# Fitting an antibody to the polar helices of an ArsR-type protein

A site rich in serine, asparagine and glutamine poses an awkward chemical problem: water already satisfies these groups, so a binder must compensate for the hydrogen bonds it displaces. The target here, a bacterial HTH arsR-type domain-containing protein, mixes such residues with nonpolar side chains and arginines.

Target sequence: MSTRQPASQLLDAGDPVLGEATALLKAMANENRLRILCLLNGTELSVSELNAKLSLSQSALSQHLAILRREGMVTTRRSSQTIYYSLQGEHAKRIIDALAKLYLA

Starting antibody Fv: VH: EVQLVESGGGLVQPGGSLRLSCAASGFTISNYIIHWVRQAPGKGLEWVAYIFLRIDLTYYADSVKGRFTISADTSKNTAYLQMNSLRAEDTAVYYCARMQFSPDSDGTYIDYWGQGTLVTVSS VL: DIQMTQSPSSLSASVGDRVTITCRASQSISDYLAWYQQKPGKAPKLLIYSATSLQSGVPSRFSGSRSGTDFTLTISSLQPEDFATYYCQQDRSTPFTFGQGTKVEIK

Folding the sequences together gives this model.
Amino acid sequence: MSTRQPASQLLDAGDPVLGEATALLKAMANENRLRILCLLNGTELSVSELNAKLSLSQSALSQHLAILRREGMVTTRRSSQTIYYSLQGEHAKRIIDALAKLYLA
Amino acid sequence: EVQLVESGGGLVQPGGSLRLSCAASGFTISNYIIHWVRQAPGKGLEWVAYIFLRIDLTYYADSVKGRFTISADTSKNTAYLQMNSLRAEDTAVYYCARMQFSPDSDGTYIDYWGQGTLVTVSS
Amino acid sequence: DIQMTQSPSSLSASVGDRVTITCRASQSISDYLAWYQQKPGKAPKLLIYSATSLQSGVPSRFSGSRSGTDFTLTISSLQPEDFATYYCQQDRSTPFTFGQGTKVEIK
Repeated sequence: MSTRQPASQLLDAGDPVLGEATALLKAMANENRLRILCLLNGTELSVSELNAKLSLSQSALSQHLAILRREGMVTTRRSSQTIYYSLQGEHAKRIIDALAKLYLA
Repeated sequence: EVQLVESGGGLVQPGGSLRLSCAASGFTISNYIIHWVRQAPGKGLEWVAYIFLRIDLTYYADSVKGRFTISADTSKNTAYLQMNSLRAEDTAVYYCARMQFSPDSDGTYIDYWGQGTLVTVSS
Repeated sequence: DIQMTQSPSSLSASVGDRVTITCRASQSISDYLAWYQQKPGKAPKLLIYSATSLQSGVPSRFSGSRSGTDFTLTISSLQPEDFATYYCQQDRSTPFTFGQGTKVEIK
């Protein structure tokens, strides 16, 4: 068992870590952005494929993808005329896993 | 002051080409979705294409797909519509338009239109 | 593609009349519908976005409503400057289709 609680470790890490954690939470704090991140977990999807799975307008979806890309939460791969999105790194995946444990246990 | 000014319209024969320009002022074109919408004489509005430079996204109506290309040049703050293999049914006034995004409500809407430029495709 | 069926195609009305124009979407578009006004020789002008939201600077006599896939533009008391053609447009997904238009003429 860790001798320190995760909350104490986070506080002890200081302002740079709290700043990054806050930016991550702010980027995820939108119902549609959270849905997008969930849909991209373990896969890649085009804008058209994401739009087909959401009730969100294609234009609003494109705007949210721009936000997520700017915040470093998604990455892109071009294949011919199509751009595919996927999660960047592990942070979004781990937060989604934590939220699933919290609300679906 | 937000403005969009179209240019490049004119008379062209079937099978010909034209390039339309949409010069933007009062905003940075790469931050917005830009649309082309056309209106044949005495007819309704028809959406043609859009571009969102921030994520390199373009879409086209089926009626123009493969013949028209939308692009933009951020250094000139200008969008373009390259029209190839023109047909009589492409005759219309062509508008460019800016789409606004409201991040609090996820609302999207066209808030500014240009004055339009006439393209006539005739023998 | 999502078809937008707009009705009526034209109507005649007097100043002061209540005017109602409808659009029906061929499938669910949520609230992703806008209403535009166009006068002869001019570009369209946004009136209503997100089905019910009044654009800044648009008089409060204009309102929008939604019931499922049926959308309504209402002008509560028609003014001389309101004689124009009105279009709905869905922006749920490409192609962003317009209704056929409704011409509002003076009686």

Every structure and outcome below comes from computational prediction, not measurement. H: and L: mark the antibody's heavy and light chains, each numbered sequentially, and unprefixed residues belong to the target. Each candidate is compared with the parent, the best design so far.

## Candidate 1

The swaps are H:p.Leu57Gln and H:p.Asp106Glu. In CDR-H2, H:Leu57 rests against Val47, while H:Asp106 in CDR-H3 hydrogen-bonds to Asn32 and His64 and lies against Leu56.

Predicted affinity rises sharply, and both swaps carry forward. H:Gln57 hydrogen-bonds to Ser62, and H:Glu106 bonds to Asn30 as well as Asn32 and His64. Better polar pairing and longer reach are plausible reasons, but neither swap is isolated.

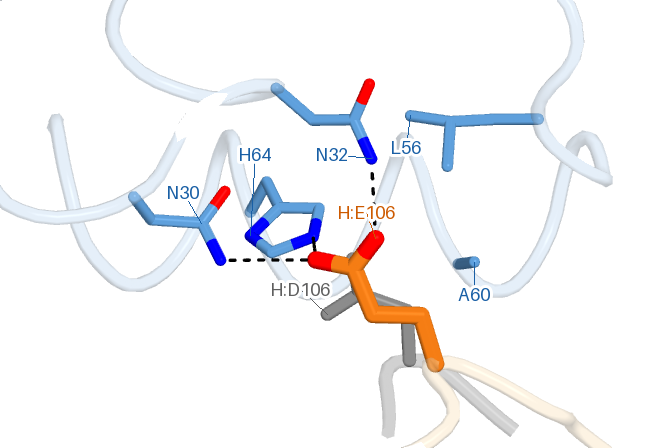
H:p.Asp106Glu, with the old side chain gray, the new one orange, and target residues including Asn30, Asn32 and His64 blue. Throughout, dashed lines are the polar contacts of just the one model drawn; some don't hold up in repeat predictions, and the text doesn't count them.

## Candidate 2

H:p.Tyr50Ile comes with L:p.Arg92Thr. H:Tyr50 hydrogen-bonds to Ser62, and L:Arg92 in CDR-L3 bonds to the backbone of Asn51, Leu54, Leu56 and Gln58.

This candidate ranks far lower, with no reliable binding arrangement. Threonine is probably too short to replace arginine's network, and isoleucine lacks tyrosine's hydroxyl, so either could be responsible.

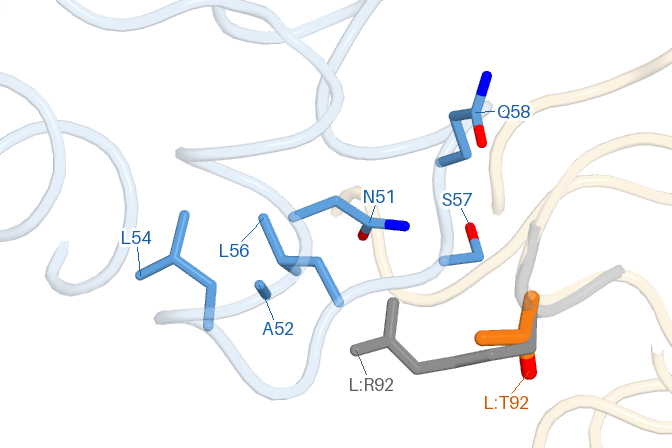
L:p.Arg92Thr overlaid on the parent's pose, beside Asn51, Leu54 and Leu56.

## Candidate 3

L:p.Arg92Glu alone reverses the charge of the side chain that reaches Asn51, Leu54 and Leu56.

Predicted affinity falls. At this position only the backbone-to-backbone bond with Gln58 survives, and H:Thr108 and L:Tyr32 also lose hydrogen bonds. The likely cause is that glutamate cannot donate hydrogen bonds to backbone carbonyls as arginine can.

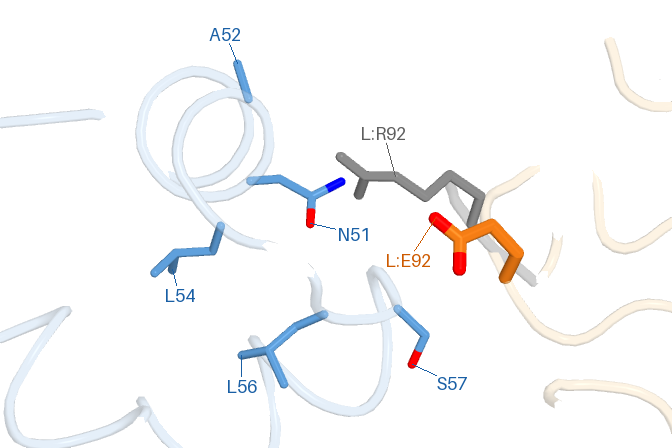
L:p.Arg92Glu with Asn51, Leu54 and Leu56.

## Candidate 4

H:p.Ile55Trp enlarges a CDR-H2 residue that sits against Ser62 and Ala66.

The result is a large decrease in predicted affinity. The antibody cannot be placed with confidence, perhaps because an indole is too bulky so close to the helix.

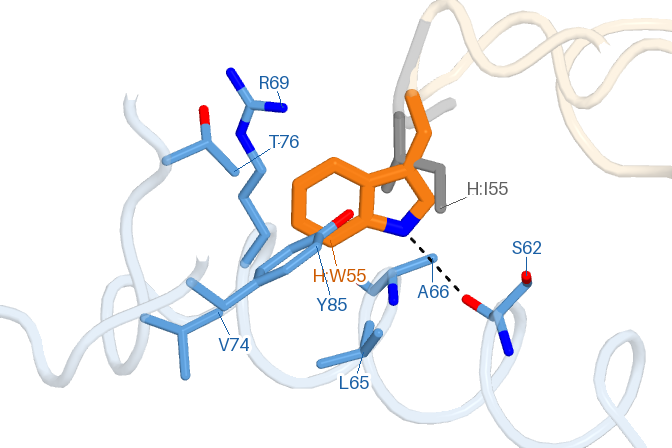
H:p.Ile55Trp near Ser62, Leu65, Ala66 and Arg69.

## Candidate 5

Here H:p.Phe101Ile joins L:p.Asp91His. H:Phe101 in CDR-H3 covers Ala60 and Gln63, whereas L:Asp91 only grazes Ser57 and Gln58.

Predicted affinity falls steeply, and the binding geometry is uncertain. Losing the flat aromatic face may matter, although the histidine could also contribute.

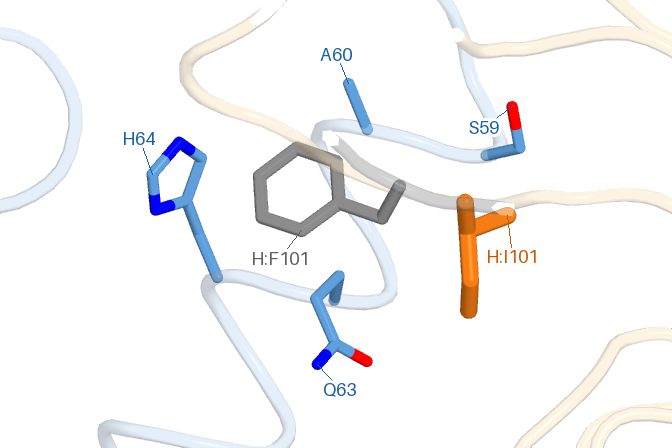
H:p.Phe101Ile beside Ala60, Gln63 and His64.

## Candidate 6

This candidate combines H:p.Phe52Trp and L:p.Ser30Thr. H:Phe52 in CDR-H2 lies across Ser62, Gln63 and Ala66, while L:Ser30 has no consistent target contact.

The pair ranks far below the parent and yields no dependable complex. An oversized ring is the likelier culprit, given its position, but the swaps are not separated.

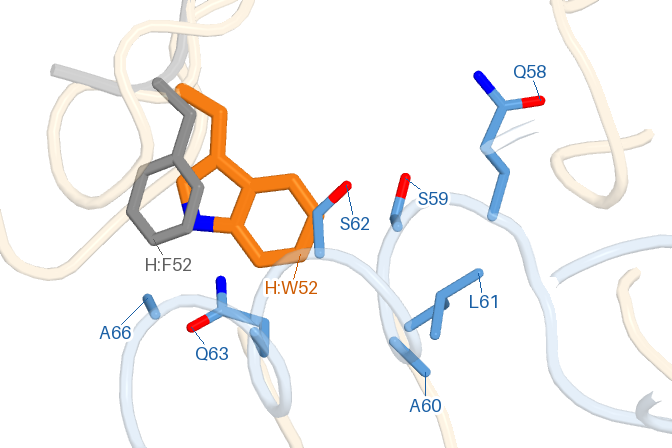
H:p.Phe52Trp superimposed on the parent's pose, with Ser62, Gln63 and Ala66.

## Candidate 7

L:p.Ser93Ile changes a CDR-L3 residue that just brushes Asn51 and Gln58.

Predicted affinity is essentially unchanged, so the parent stays. Isoleucine makes the same glancing contacts, though the backbone of L:Arg92 loses its bond to Asn51. The added hydrocarbon probably finds little to bury itself against.

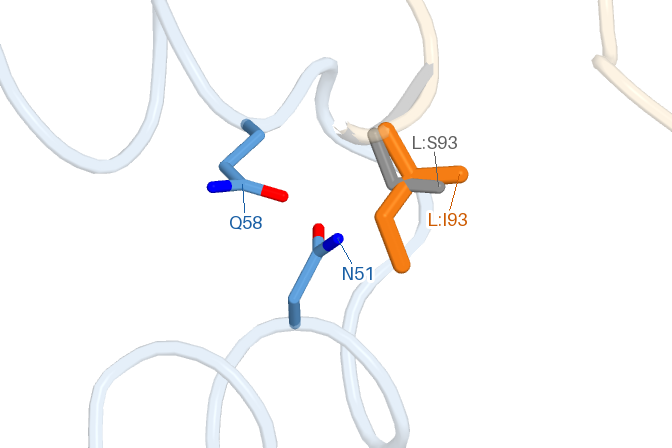
L:p.Ser93Ile next to Asn51 and Gln58.

## Candidate 8

H:p.Phe52Tyr adds a hydroxyl to the ring covering Ser62, Gln63 and Ala66.

Predicted affinity decreases. Tyrosine touches the same residues, and although the L:Arg92 backbone bond to Asn51 disappears, candidate 7 tolerates that loss. The contacts leave this result unexplained, but burying an unpaired hydroxyl is one possible cost.

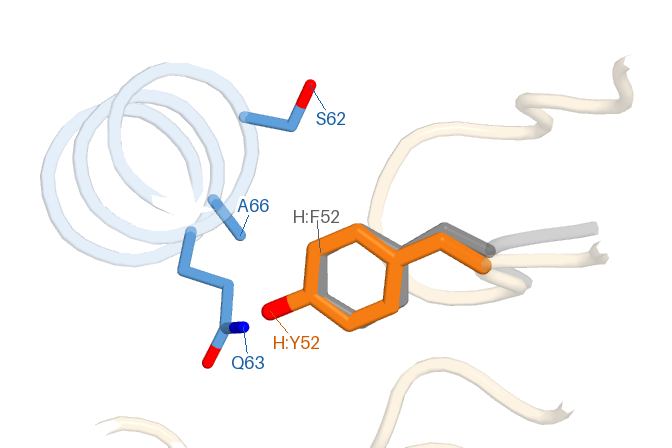
H:p.Phe52Tyr against Ser62, Gln63 and Ala66.

## Candidate 9

H:p.Phe52Val replaces that same ring, and H:p.Glu106Tyr replaces the carboxylate bonded to Asn30, Asn32 and His64.

Together they rank much lower, leaving no trustworthy model of the contacts. Valine may cover too little helix, and tyrosine may fit poorly among the polar partners.

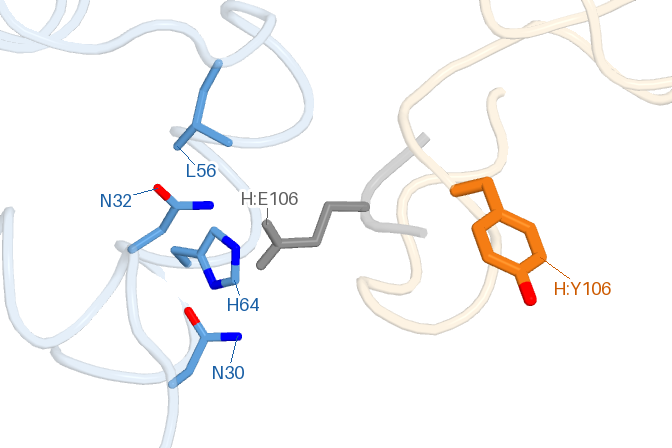
H:p.Glu106Tyr laid over the parent's pose, near Asn30, Asn32 and His64.

## Candidate 10

The swaps are H:p.Ile55Val, H:p.Thr108Pro and L:p.Ser93His. H:Ile55 meets Ser62 and Ala66, H:Thr108 hydrogen-bonds to Ser57 while touching Ser59 and Ala60, and L:Ser93 skims Asn51 and Gln58.

Predicted affinity decreases greatly, and no clear pose emerges. Proline removes a hydroxyl and may distort CDR-H3, but the other swaps could share the blame.

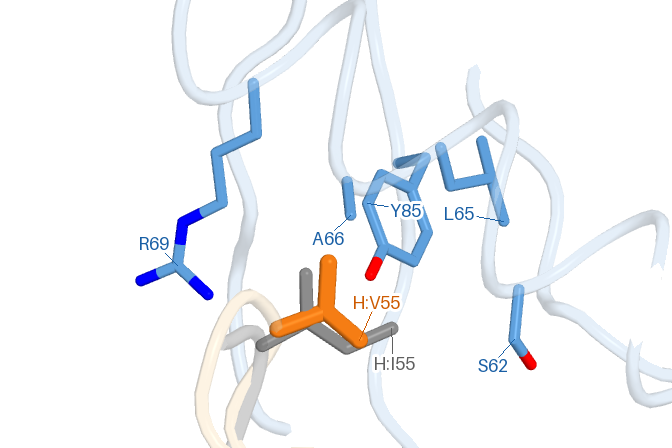
H:p.Ile55Val with Ser62, Leu65 and Ala66.

## Candidate 11

H:p.Phe101Trp widens the aromatic side chain over Ala60 and Gln63.

Predicted affinity increases, making this the new parent. Tryptophan retains those contacts and extends to His64 and Ile67. H:Glu106 gains contact with Leu56 but loses its Asn30 bond, and L:Tyr32 loses its bond to the Ser55 backbone. Broader coverage of the helix apparently outweighs these losses.

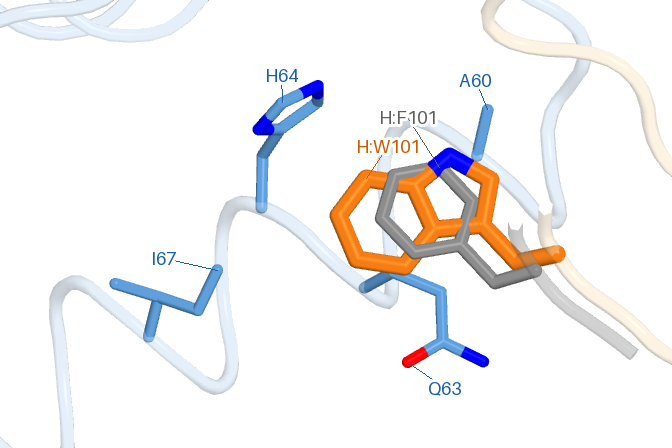
H:p.Phe101Trp alongside Ala60, Gln63, His64 and Ile67.

## Candidate 12

H:p.Glu106Asp shortens the acid bonded to Asn32 and His64, while H:p.Gly107Ser alters a neighbor with no lasting target contact.

The candidate ranks about level with the parent and is not kept. Aspartate preserves those bonds and also touches Ala60, while H:Ser107 stays out of steady contact. Either acid seems able to serve here.

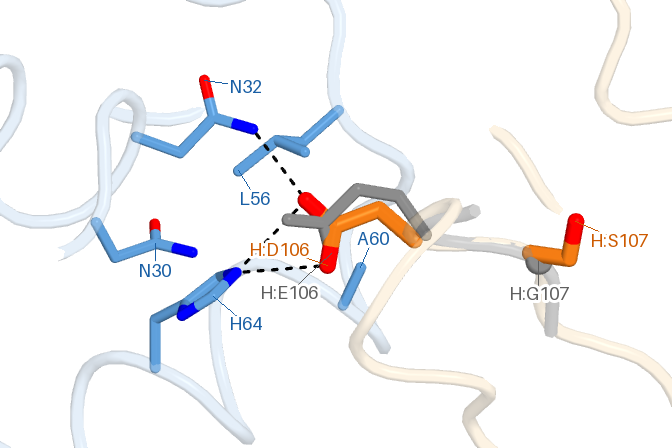
H:p.Glu106Asp and H:p.Gly107Ser near Asn32, Ala60 and His64.

## Candidate 13

H:p.Trp101Phe and H:p.Glu106Asp restore starting residues. In the parent, the indole contacts Ala60, Gln63, His64 and Ile67, and the glutamate bonds to Asn32 and His64.

This combination ranks lower. Aspartate keeps the hydrogen bonds, but phenylalanine falls short of Ile67. Read with candidates 11 and 12, this suggests the smaller ring is the main cost.

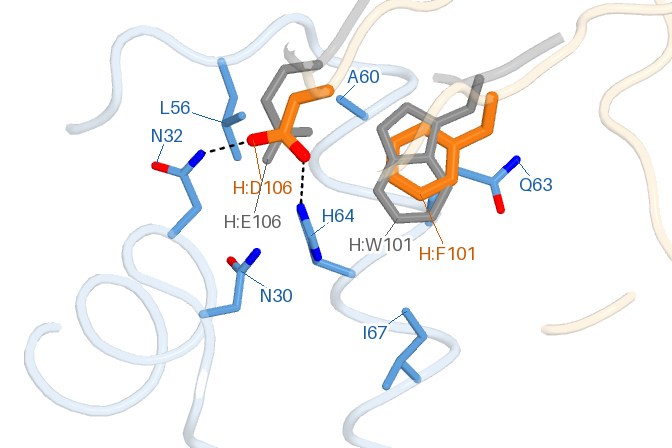
H:p.Trp101Phe and H:p.Glu106Asp with Asn32, Gln63, His64 and Ile67.

## Candidate 14

H:p.Arg54Lys, H:p.Gly107Ser and L:p.Thr94Gln arrive together. H:Arg54 touches Ala66 near the similarly charged Arg70, H:Gly107 makes no stable contact, and L:Thr94 lies against Gln58, bonding through both backbone and side chain.

Predicted affinity rises, and all three swaps are kept. H:Lys54 still touches Ala66 near Arg70, H:Ser107 gains no steady partner, and L:Gln94 retains the packing and backbone bond but not the side-chain bond. These contacts do not explain the gain, and no single swap can be credited.

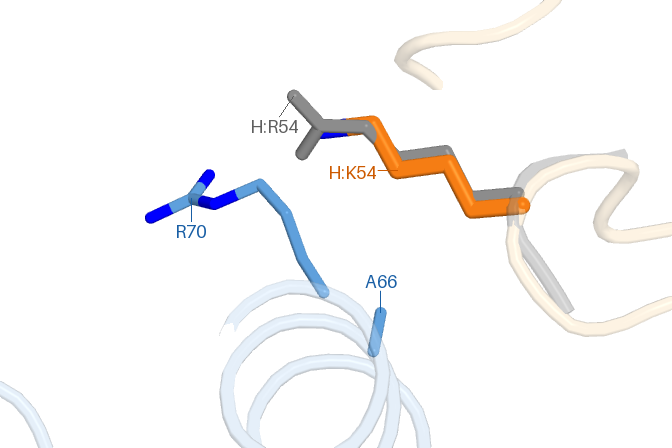
H:p.Arg54Lys beside Ala66 and Arg70.

## Candidate 15

H:p.Ile33Met is paired with H:p.Ile55Thr. H:Ile33 in CDR-H1 contacts Ser59, and H:Ile55 now nestles against Ser62, Leu65 and Ala66.

Predicted affinity falls. Methionine adds Ser62, but threonine retains only Ala66, and Gln58 loses its contacts with H:Tyr59 while gaining a bond to H:Tyr50. Reduced nonpolar packing at H:55 is a plausible cause, though it is not isolated.

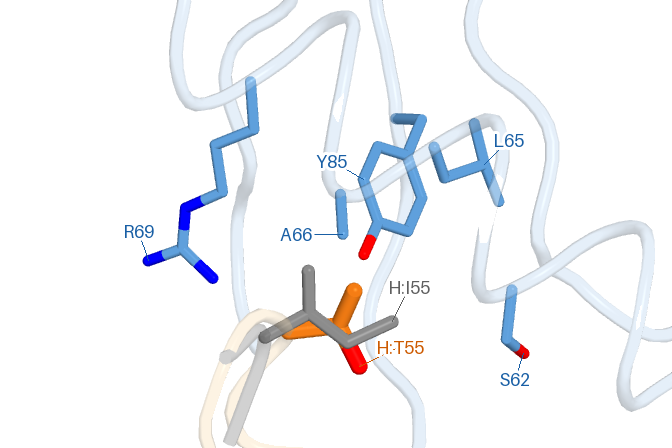
H:p.Ile55Thr near Ser62, Leu65 and Ala66.

## Candidate 16

H:p.Phe52Ile puts a branched aliphatic side chain in place of the ring spanning Ser62, Gln63 and Ala66.

It ranks far lower. Isoleucine reaches only Ser62, and neighboring contacts shift: H:Lys54 leaves Ala66, H:Ile55 leaves Ser62, and H:Gln57 picks up Ile83 and Tyr85. Hydrophobicity alone seems insufficient without the phenyl ring's shape.

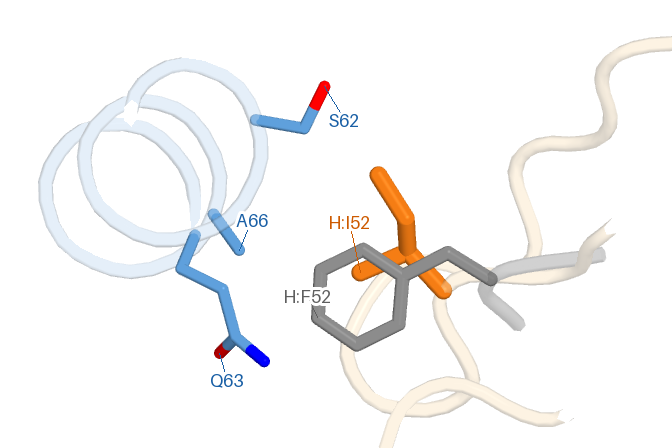
H:p.Phe52Ile with Ser62, Gln63 and Ala66.

## What this target wants from a binder

The best design is candidate 14, with a confidently modelled interface and predicted affinity far above the start. It carries H:p.Arg54Lys, H:p.Leu57Gln, H:p.Phe101Trp, H:p.Asp106Glu, H:p.Gly107Ser and L:p.Thr94Gln.

Final sequence: VH: EVQLVESGGGLVQPGGSLRLSCAASGFTISNYIIHWVRQAPGKGLEWVAYIFLKIDQTYYADSVKGRFTISADTSKNTAYLQMNSLRAEDTAVYYCARMQWSPDSESTYIDYWGQGTLVTVSS VL: DIQMTQSPSSLSASVGDRVTITCRASQSISDYLAWYQQKPGKAPKLLIYSATSLQSGVPSRFSGSRSGTDFTLTISSLQPEDFATYYCQQDRSQPFTFGQGTKVEIK

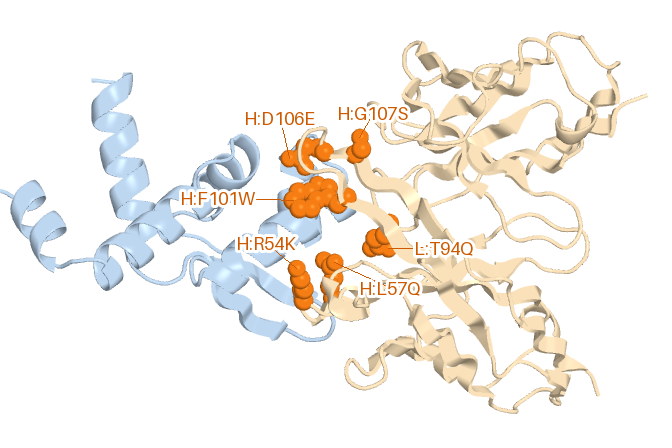
The whole final complex, with the target pale blue, the binder pale orange, and side chains that differ from the start as orange spheres.

The predictions favor closely fitted nonpolar side chains along the helix from Ser59 to Ile67: phenylalanine at H:52, isoleucine at H:55 and tryptophan at H:101. Size preference is local, since the indole that helps at H:101 is strongly disfavored at H:55.

Around that core, they favor polar groups with matching partners. These are arginine at L:92 for the backbone of Asn51, Leu54 and Leu56, and an acid at H:106 for Asn32 and His64. Glutamine at H:57 and threonine at H:108 pair with Ser62 and Ser57, though neither is tested alone.

On these predictions, avoid replacing H:Phe52, even with tyrosine, adding bulk at H:55, returning to a smaller ring at H:101, or placing a negative charge at L:92.